# Nanobody mutations against L-rhamnose mutarotase

The target was L-rhamnose mutarotase from Lentisphaera, possibly a single domain of it.

Target sequence: MSEAIYGSTNPKESLDKDSVQRFGSMVELDLEKEAYYRELHANVWEGVQAKIHECNIRNYNIFVAPINGKKYLFSFFEYVGTDLEADMGKFPQDEETLRWWKETDPCQKRVEGTPDGEQWLGLERVFYQA

Starting nanobody, numbered sequentially like the target: QVQLQESGGGLVQAGGSLRLSCAASGSDIDVFDMGWYRQAPGKQRELVAHSEPGYPNTYADSVKGRFTISRDNAKNTVYLQMNSLKPEDTAVYYCNALVSKLPPVLLSYWGQGTQVTVSS

The two are predicted to dock like this:
Amino acid sequence: MSEAIYGSTNPKESLDKDSVQRFGSMVELDLEKEAYYRELHANVWEGVQAKIHECNIRNYNIFVAPINGKKYLFSFFEYVGTDLEADMGKFPQDEETLRWWKETDPCQKRVEGTPDGEQWLGLERVFYQA
Amino acid sequence: QVQLQESGGGLVQAGGSLRLSCAASGSDIDVFDMGWYRQAPGKQRELVAHSEPGYPNTYADSVKGRFTISRDNAKNTVYLQMNSLKPEDTAVYYCNALVSKLPPVLLSYWGQGTQVTVSS
Repeated sequence: MSEAIYGSTNPKESLDKDSVQRFGSMVELDLEKEAYYRELHANVWEGVQAKIHECNIRNYNIFVAPINGKKYLFSFFEYVGTDLEADMGKFPQDEETLRWWKETDPCQKRVEGTPDGEQWLGLERVFYQA
Repeated sequence: QVQLQESGGGLVQAGGSLRLSCAASGSDIDVFDMGWYRQAPGKQRELVAHSEPGYPNTYADSVKGRFTISRDNAKNTVYLQMNSLKPEDTAVYYCNALVSKLPPVLLSYWGQGTQVTVSS
């Protein structure tokens, strides 16, 4: 078990000084479904984009990295709202989001260390500069 | 809002069977991780059975071979079939739904629970 090391460019508080929270995560990309995954994310459904924006998510990025014959997805987004749990709770109540997840879930494989019940592994931030 | 309602609890003699139901409303459970937990008086809540879409079901060691979790997505319902019941299975049984598609928040929804009492 490693312990976090906090300092001026890795603060302990989750809310940054600009009132934004920043999140990184990763998941394995199923190589057999890579082309479909890329097509989905090149043309994200309009209602899915609208829900993400409504829930105060900004600057949402997903990156692909090839590692040891596999591919991994790394995501980053900023949360600019004031009640994270309330905003995140809107997603499972949105019909288009539920249909979207049925398409994306099969393309993604949990990586070792992902807690039970979670799909993406949350990543520990070690450096932040505004 | 996502809501879960358990039913099917009651009093049963040791060796008997019960089937618990968990009806969900406000969302489709197709993409949710669903589970049954139980809590006996004075004890911590413990996982009994877990159903994760696309993966094998899992069970606590104390109930393996006796309990079965299953889903009926058309009815938006999860079941716990409990066979060969023992007095030690006496507890309040809770249905739980987990949604974690955006990793900083694990959304967890709980039912109110249903009492199971197994008499010897």

All structures and effects on binding described here were a model's predictions, not measurements.

## Valine in place of Phe32

With valine in place of Phe32 in CDR1, predicted binding was far weaker. The phenylalanine had rested against target Pro92, which a shorter side chain may have failed to reach. The model could not place this candidate reliably.

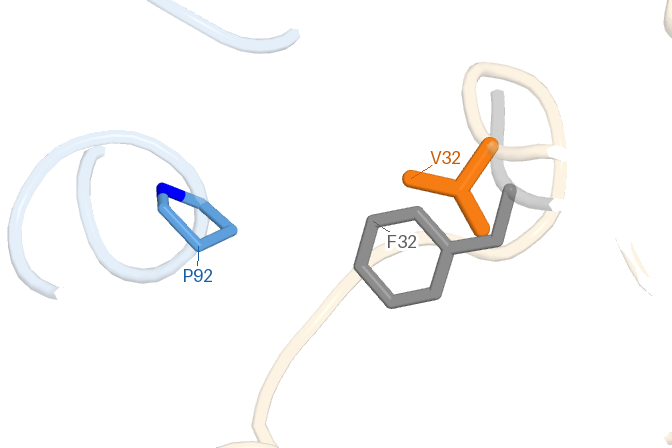
Valine at binder position 32 near target Pro92, with the old side chain gray, the new one orange and target residues blue. Dashes in these pictures mark polar contacts in a single prediction; the description keeps to bonds found in a majority of the models.

## Tyrosine in place of Val99, phenylalanine in place of Val105

Tyrosine in place of Val99 and phenylalanine in place of Val105, both in CDR3, sharply decreased predicted affinity. Val99 had lain against target Trp101, and Val105 against target Leu84 and Met88. Either ring may have been too bulky, though no dependable structure emerged to confirm it.

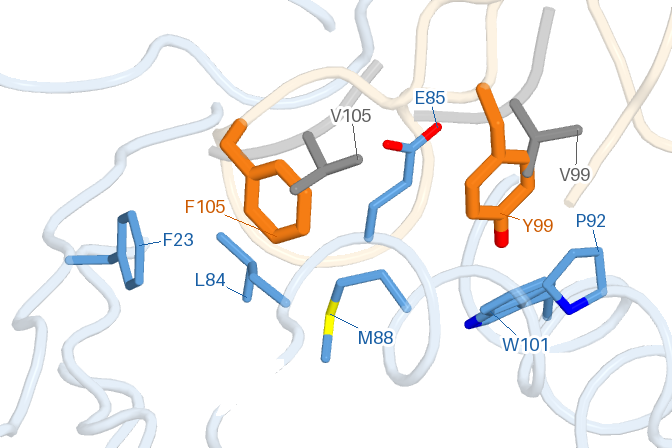
Binder Tyr99 and Phe105 with target Leu84, Met88 and Trp101.

## Histidine in place of Leu98, proline in place of Val99

A candidate with histidine in place of Leu98 and proline in place of Val99 scored far below the starting design. Binder Leu98 had only grazed target Gly117, whereas Val99 had met target Trp101. Proline may have distorted CDR3, but the binding mode was uncertain and neither mutation was tested alone.

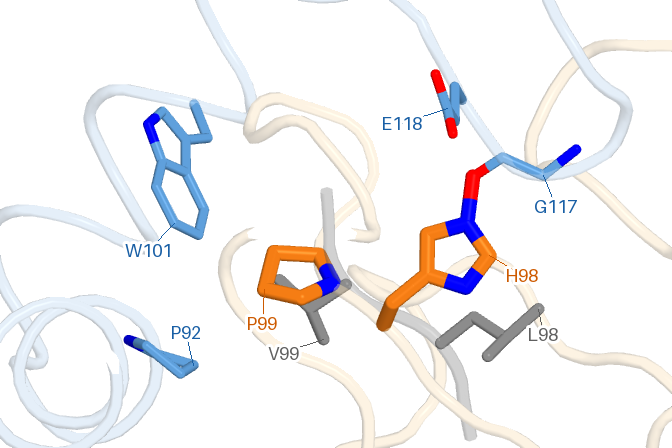
Binder His98 and Pro99 with target Trp101 and Gly117.

## Glutamate in place of Tyr55

Glutamate in place of Tyr55 in CDR2 was expected to reduce affinity. The tyrosine had made only slight contact with target Arg110. An acid might have paired with that arginine, but the model found no convincing arrangement, and the old contact explained little.

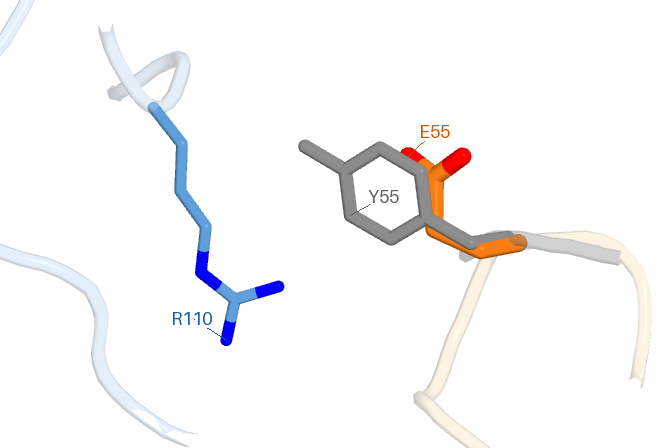
Binder Glu55 near target Arg110, with the variant laid onto the earlier design's pose.

## Asparagine in place of Leu107

Asparagine in place of Leu107 made the nanobody much less likely to bind, by the model. This CDR3 leucine had covered target Met88, Gly89 and Pro92. The new complex was unreliable, but a small polar amide probably suited that nonpolar helical surface poorly.

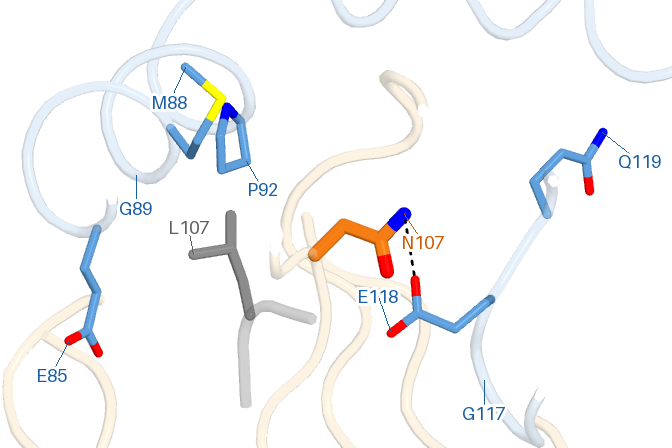
Binder Asn107 with target Met88, Gly89 and Pro92.

## Phenylalanine in place of Gly26, alanine in place of Leu102

Predicted binding was essentially unchanged with phenylalanine in place of Gly26 and alanine in place of Leu102. Phe26, in CDR1, only brushed target Pro92. In CDR3, Ala102 gave up the leucine's packing against target Tyr60, Met88 and Phe91 and formed a backbone hydrogen bond to target Trp101, which may have compensated. Neither mutation was kept.

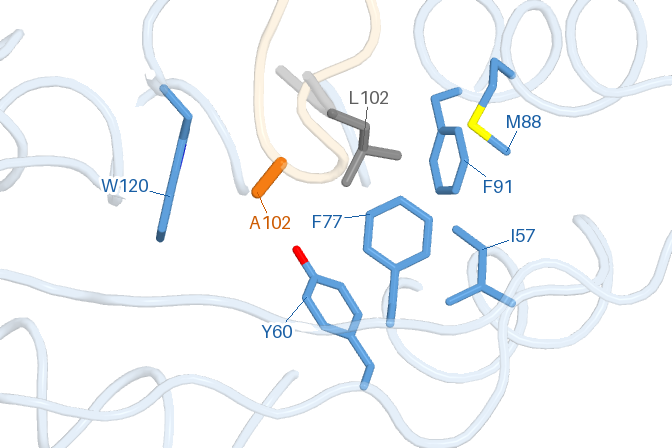
Binder Ala102 with target Tyr60, Met88 and Phe91.

## Valine in place of Ser100, phenylalanine in place of Leu102

Combining valine in place of Ser100 with phenylalanine in place of Leu102 weakened predicted binding greatly. Ser100 had touched target Glu118 and shared a backbone hydrogen bond with target Gln119. Branching there, or a ring crowding the leucine's hydrophobic pocket, could have disturbed CDR3, but no trustworthy structure distinguished the two.

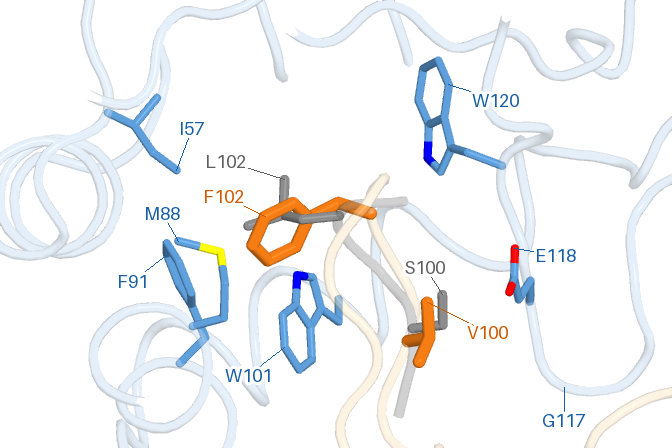
Binder Val100 and Phe102 with target Met88, Phe91 and Glu118, the variant laid onto the earlier design's pose.

## Arginine in place of Gly54

Arginine in place of Gly54 in CDR2 increased predicted affinity. The glycine had made no consistent contact. Arginine lay along target Asp105 and Pro106 and hydrogen-bonded to target Gln119 and the backbone of target Asp105 and Gln108. Its reach and multiple hydrogen-bond donors probably suited these exposed oxygens. This candidate became the best design so far.

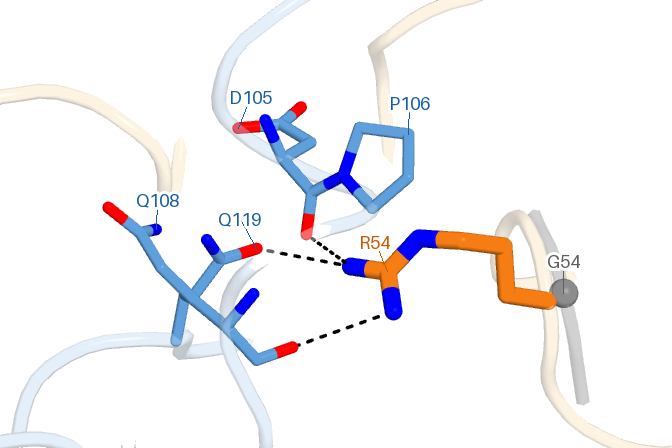
Binder Arg54 with target Asp105, Pro106, Gln108 and Gln119.

## Proline in place of Val31, threonine in place of Ser100

With proline in place of Val31 and threonine in place of Ser100, the candidate scored well below the best design so far and had no dependable placement. Val31 had nestled against target Trp101 and Lys102, and Ser100 against target Glu118. Proline may have bent CDR1, or threonine, branched like the earlier valine, may have fitted badly.

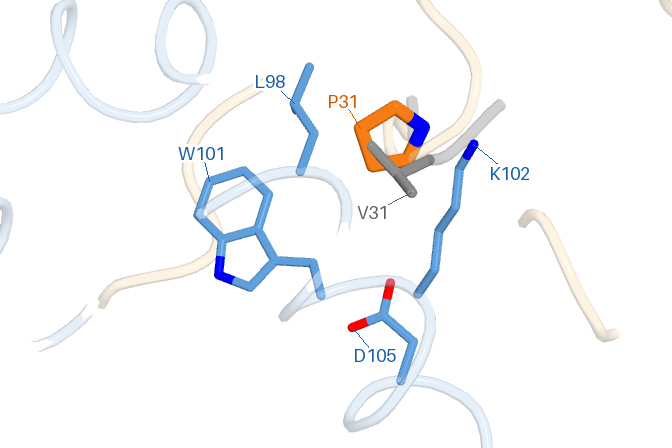
Binder Pro31 with target Trp101 and Lys102.

## Asparagine in place of Asp33, isoleucine in place of Leu106

Asparagine in place of Asp33, together with isoleucine in place of Leu106, strengthened predicted binding. Asp33 had by then only skimmed target Gly117 and Glu118, while Asn33 packed against that glycine and hydrogen-bonded to its backbone. A neutral donor plausibly suited this acidic loop better. Ile106 retained the leucine's contact with target Glu118. Their contributions were not separated, and both were carried forward.

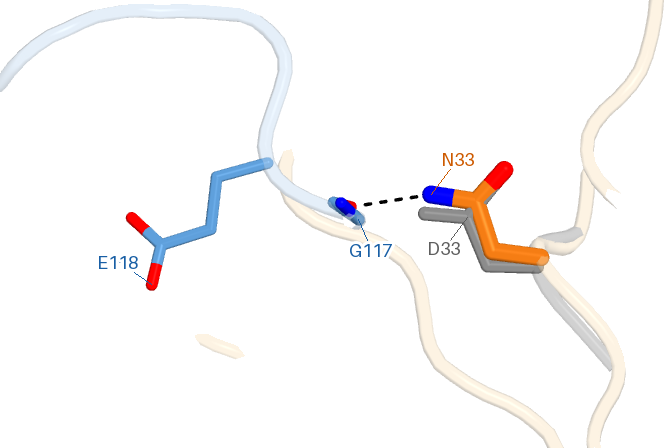
Binder Asn33 with target Gly117 and Glu118.

## Arginine in place of Ser100, valine in place of Ile106

Predicted affinity decreased with arginine in place of Ser100 and valine in place of Ile106. Arg100 added a salt bridge to target Asp105 and a hydrogen bond to target Gln119, and both positions still touched target Glu118. Binder Leu107 lost contact with target Gly89, but the contacts did not clearly explain the decline.

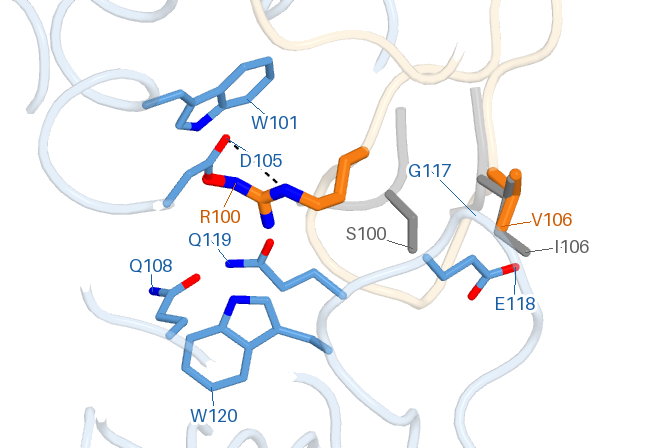
Binder Arg100 and Val106 with target Asp105, Glu118 and Gln119.

## Glycine in place of Arg54, glycine in place of Leu102

Glycine in place of both Arg54 and Leu102 was expected to reduce affinity severely. Position 54 let go of target Asp105 and Pro106, and position 102 traded its hydrophobic packing for a backbone hydrogen bond to target Trp101. The nanobody shifted, and its Asp28 lost a salt bridge to target Lys102. Since alanine at 102 had been tolerated, lost leucine packing was probably not the whole cause.

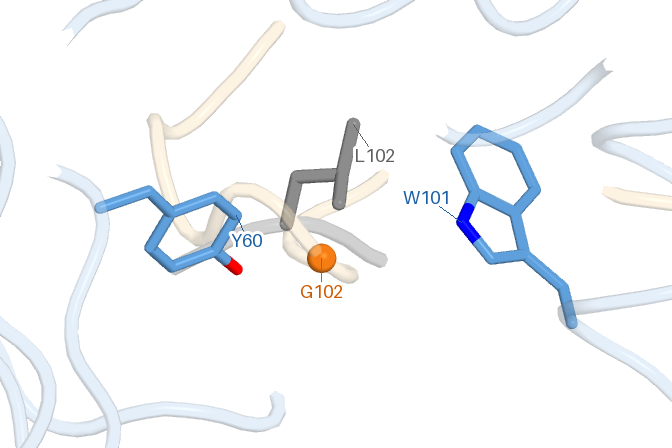
Binder Gly102 with target Tyr60 and Trp101, the old binder laid onto the new pose.

## Isoleucine in place of Glu52, glycine in place of Arg54

The model judged a candidate with isoleucine in place of Glu52 and glycine in place of Arg54 less likely to bind. Glu52 had formed a salt bridge with target Arg110 and a hydrogen bond to the backbone of target Gly117, and isoleucine could supply neither. Arg54's contacts also vanished, so either CDR2 mutation could have been responsible.

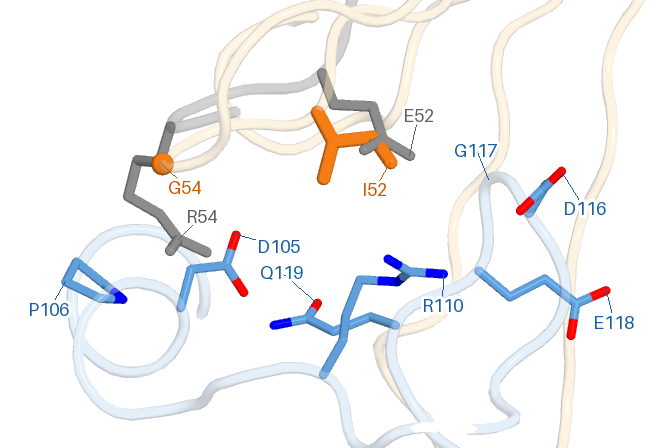
Binder Ile52 and Gly54 with target Asp105, Arg110 and Gly117.

## Glutamine in place of Leu98, phenylalanine in place of Leu107

Glutamine in place of Leu98 and phenylalanine in place of Leu107 were together expected to enhance affinity. Position 98 left target Gly117 and lightly touched target Ile5. Phe107 kept the leucine's contacts with target Met88, Gly89 and Pro92 and also reached target Ala4. Broader nonpolar coverage may have helped, although the ring was not tested alone. Both mutations joined the best design so far.

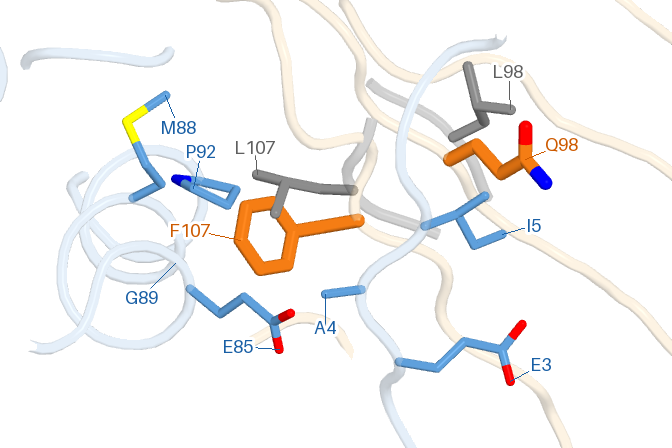
Binder Gln98 and Phe107 with target Ala4, Ile5, Met88 and Pro92.

## Histidine in place of Ser100

Histidine in place of Ser100 left predicted affinity about level and was not adopted. It stayed against target Glu118 and added a hydrogen bond to the backbone of target Gln119. Rearranged CDR3 packing may have offset this, as the loop lost some hydrophobic contacts and gained others.

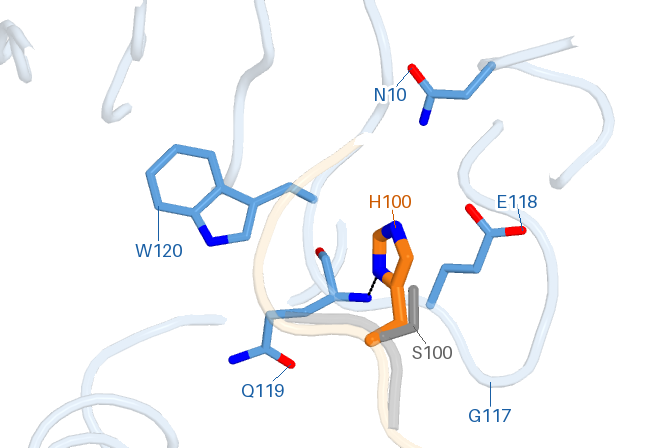
Binder His100 with target Glu118 and Gln119.

## Arginine in place of Tyr55, glutamate in place of Leu102

Predicted binding was much weaker with arginine in place of Tyr55 and glutamate in place of Leu102, and the nanobody shifted. Tyr55 had by then packed against target Arg110 and hydrogen-bonded to its backbone, whereas Arg55 brought a like charge close. Glu102 exchanged the leucine's hydrophobic partners for hydrogen bonds to target Tyr37, His41, Trp100 and Gln108. Repulsion, burial of an acid, or both may have outweighed those bonds.

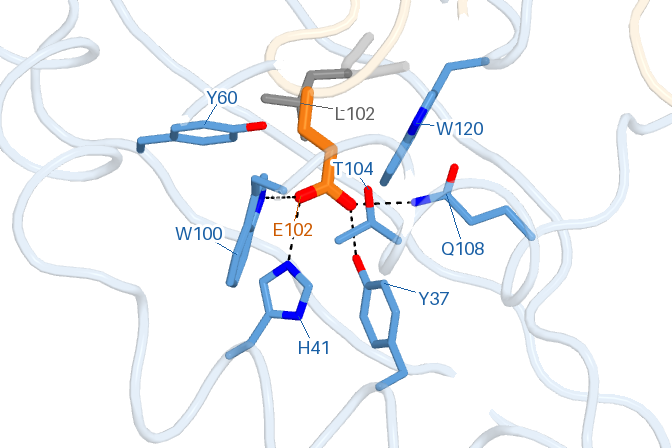
Binder Glu102 with target Tyr37, His41, Trp100 and Gln108, the old binder laid onto the new pose.

## The overall best design

The best design carried Asn33, Arg54, Gln98, Ile106 and Phe107. It scored far above the start, with a confidently predicted interface.

Final sequence: QVQLQESGGGLVQAGGSLRLSCAASGSDIDVFNMGWYRQAPGKQRELVAHSEPRYPNTYADSVKGRFTISRDNAKNTVYLQMNSLKPEDTAVYYCNAQVSKLPPVIFSYWGQGTQVTVSS

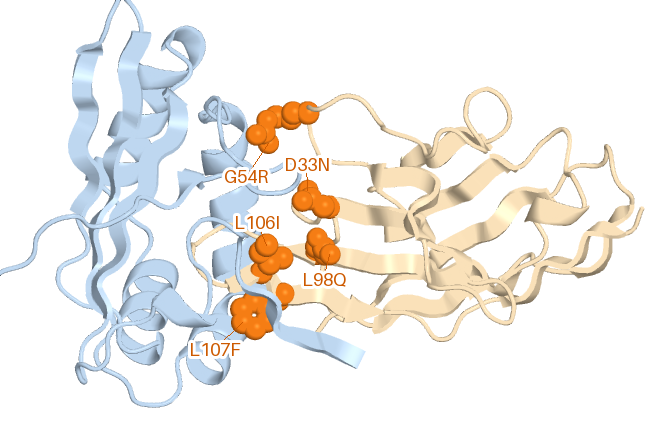
The final complex, with the target pale blue, the binder pale orange and side chains that differ from the start as orange spheres.

## What the predictions favored

CDR3 carried much of the modelled interface. Binder Val99 met target Trp101, Lys101 paired with target Asp105, and Leu102 sat among target Tyr60, Phe77, Met88 and Phe91. Binder Pro104, Ile106, Ser108 and framework Trp110 made backbone hydrogen bonds along the target's N-terminal segment. The predictions favored a large nonpolar side chain at binder position 107, over target Met88 and Pro92.

Around CDR3, they favored arginine at binder position 54, the clearest isolated gain, and aromatic residues at 32 and 55. The best design also had an acid at 52 facing target Arg110, another at 30 facing target Lys102, and a neutral amide at 33 beside target Gly117.

The predictions argued against binder Val32, Glu55 and Asn107 individually. On paired evidence only, they also discouraged proline at 31 or 99, rings at 99 or 105, valine or threonine at 100, arginine at 55, and glycine, phenylalanine or glutamate at 102. Extra hydrogen bonds alone did not guarantee stronger predicted binding.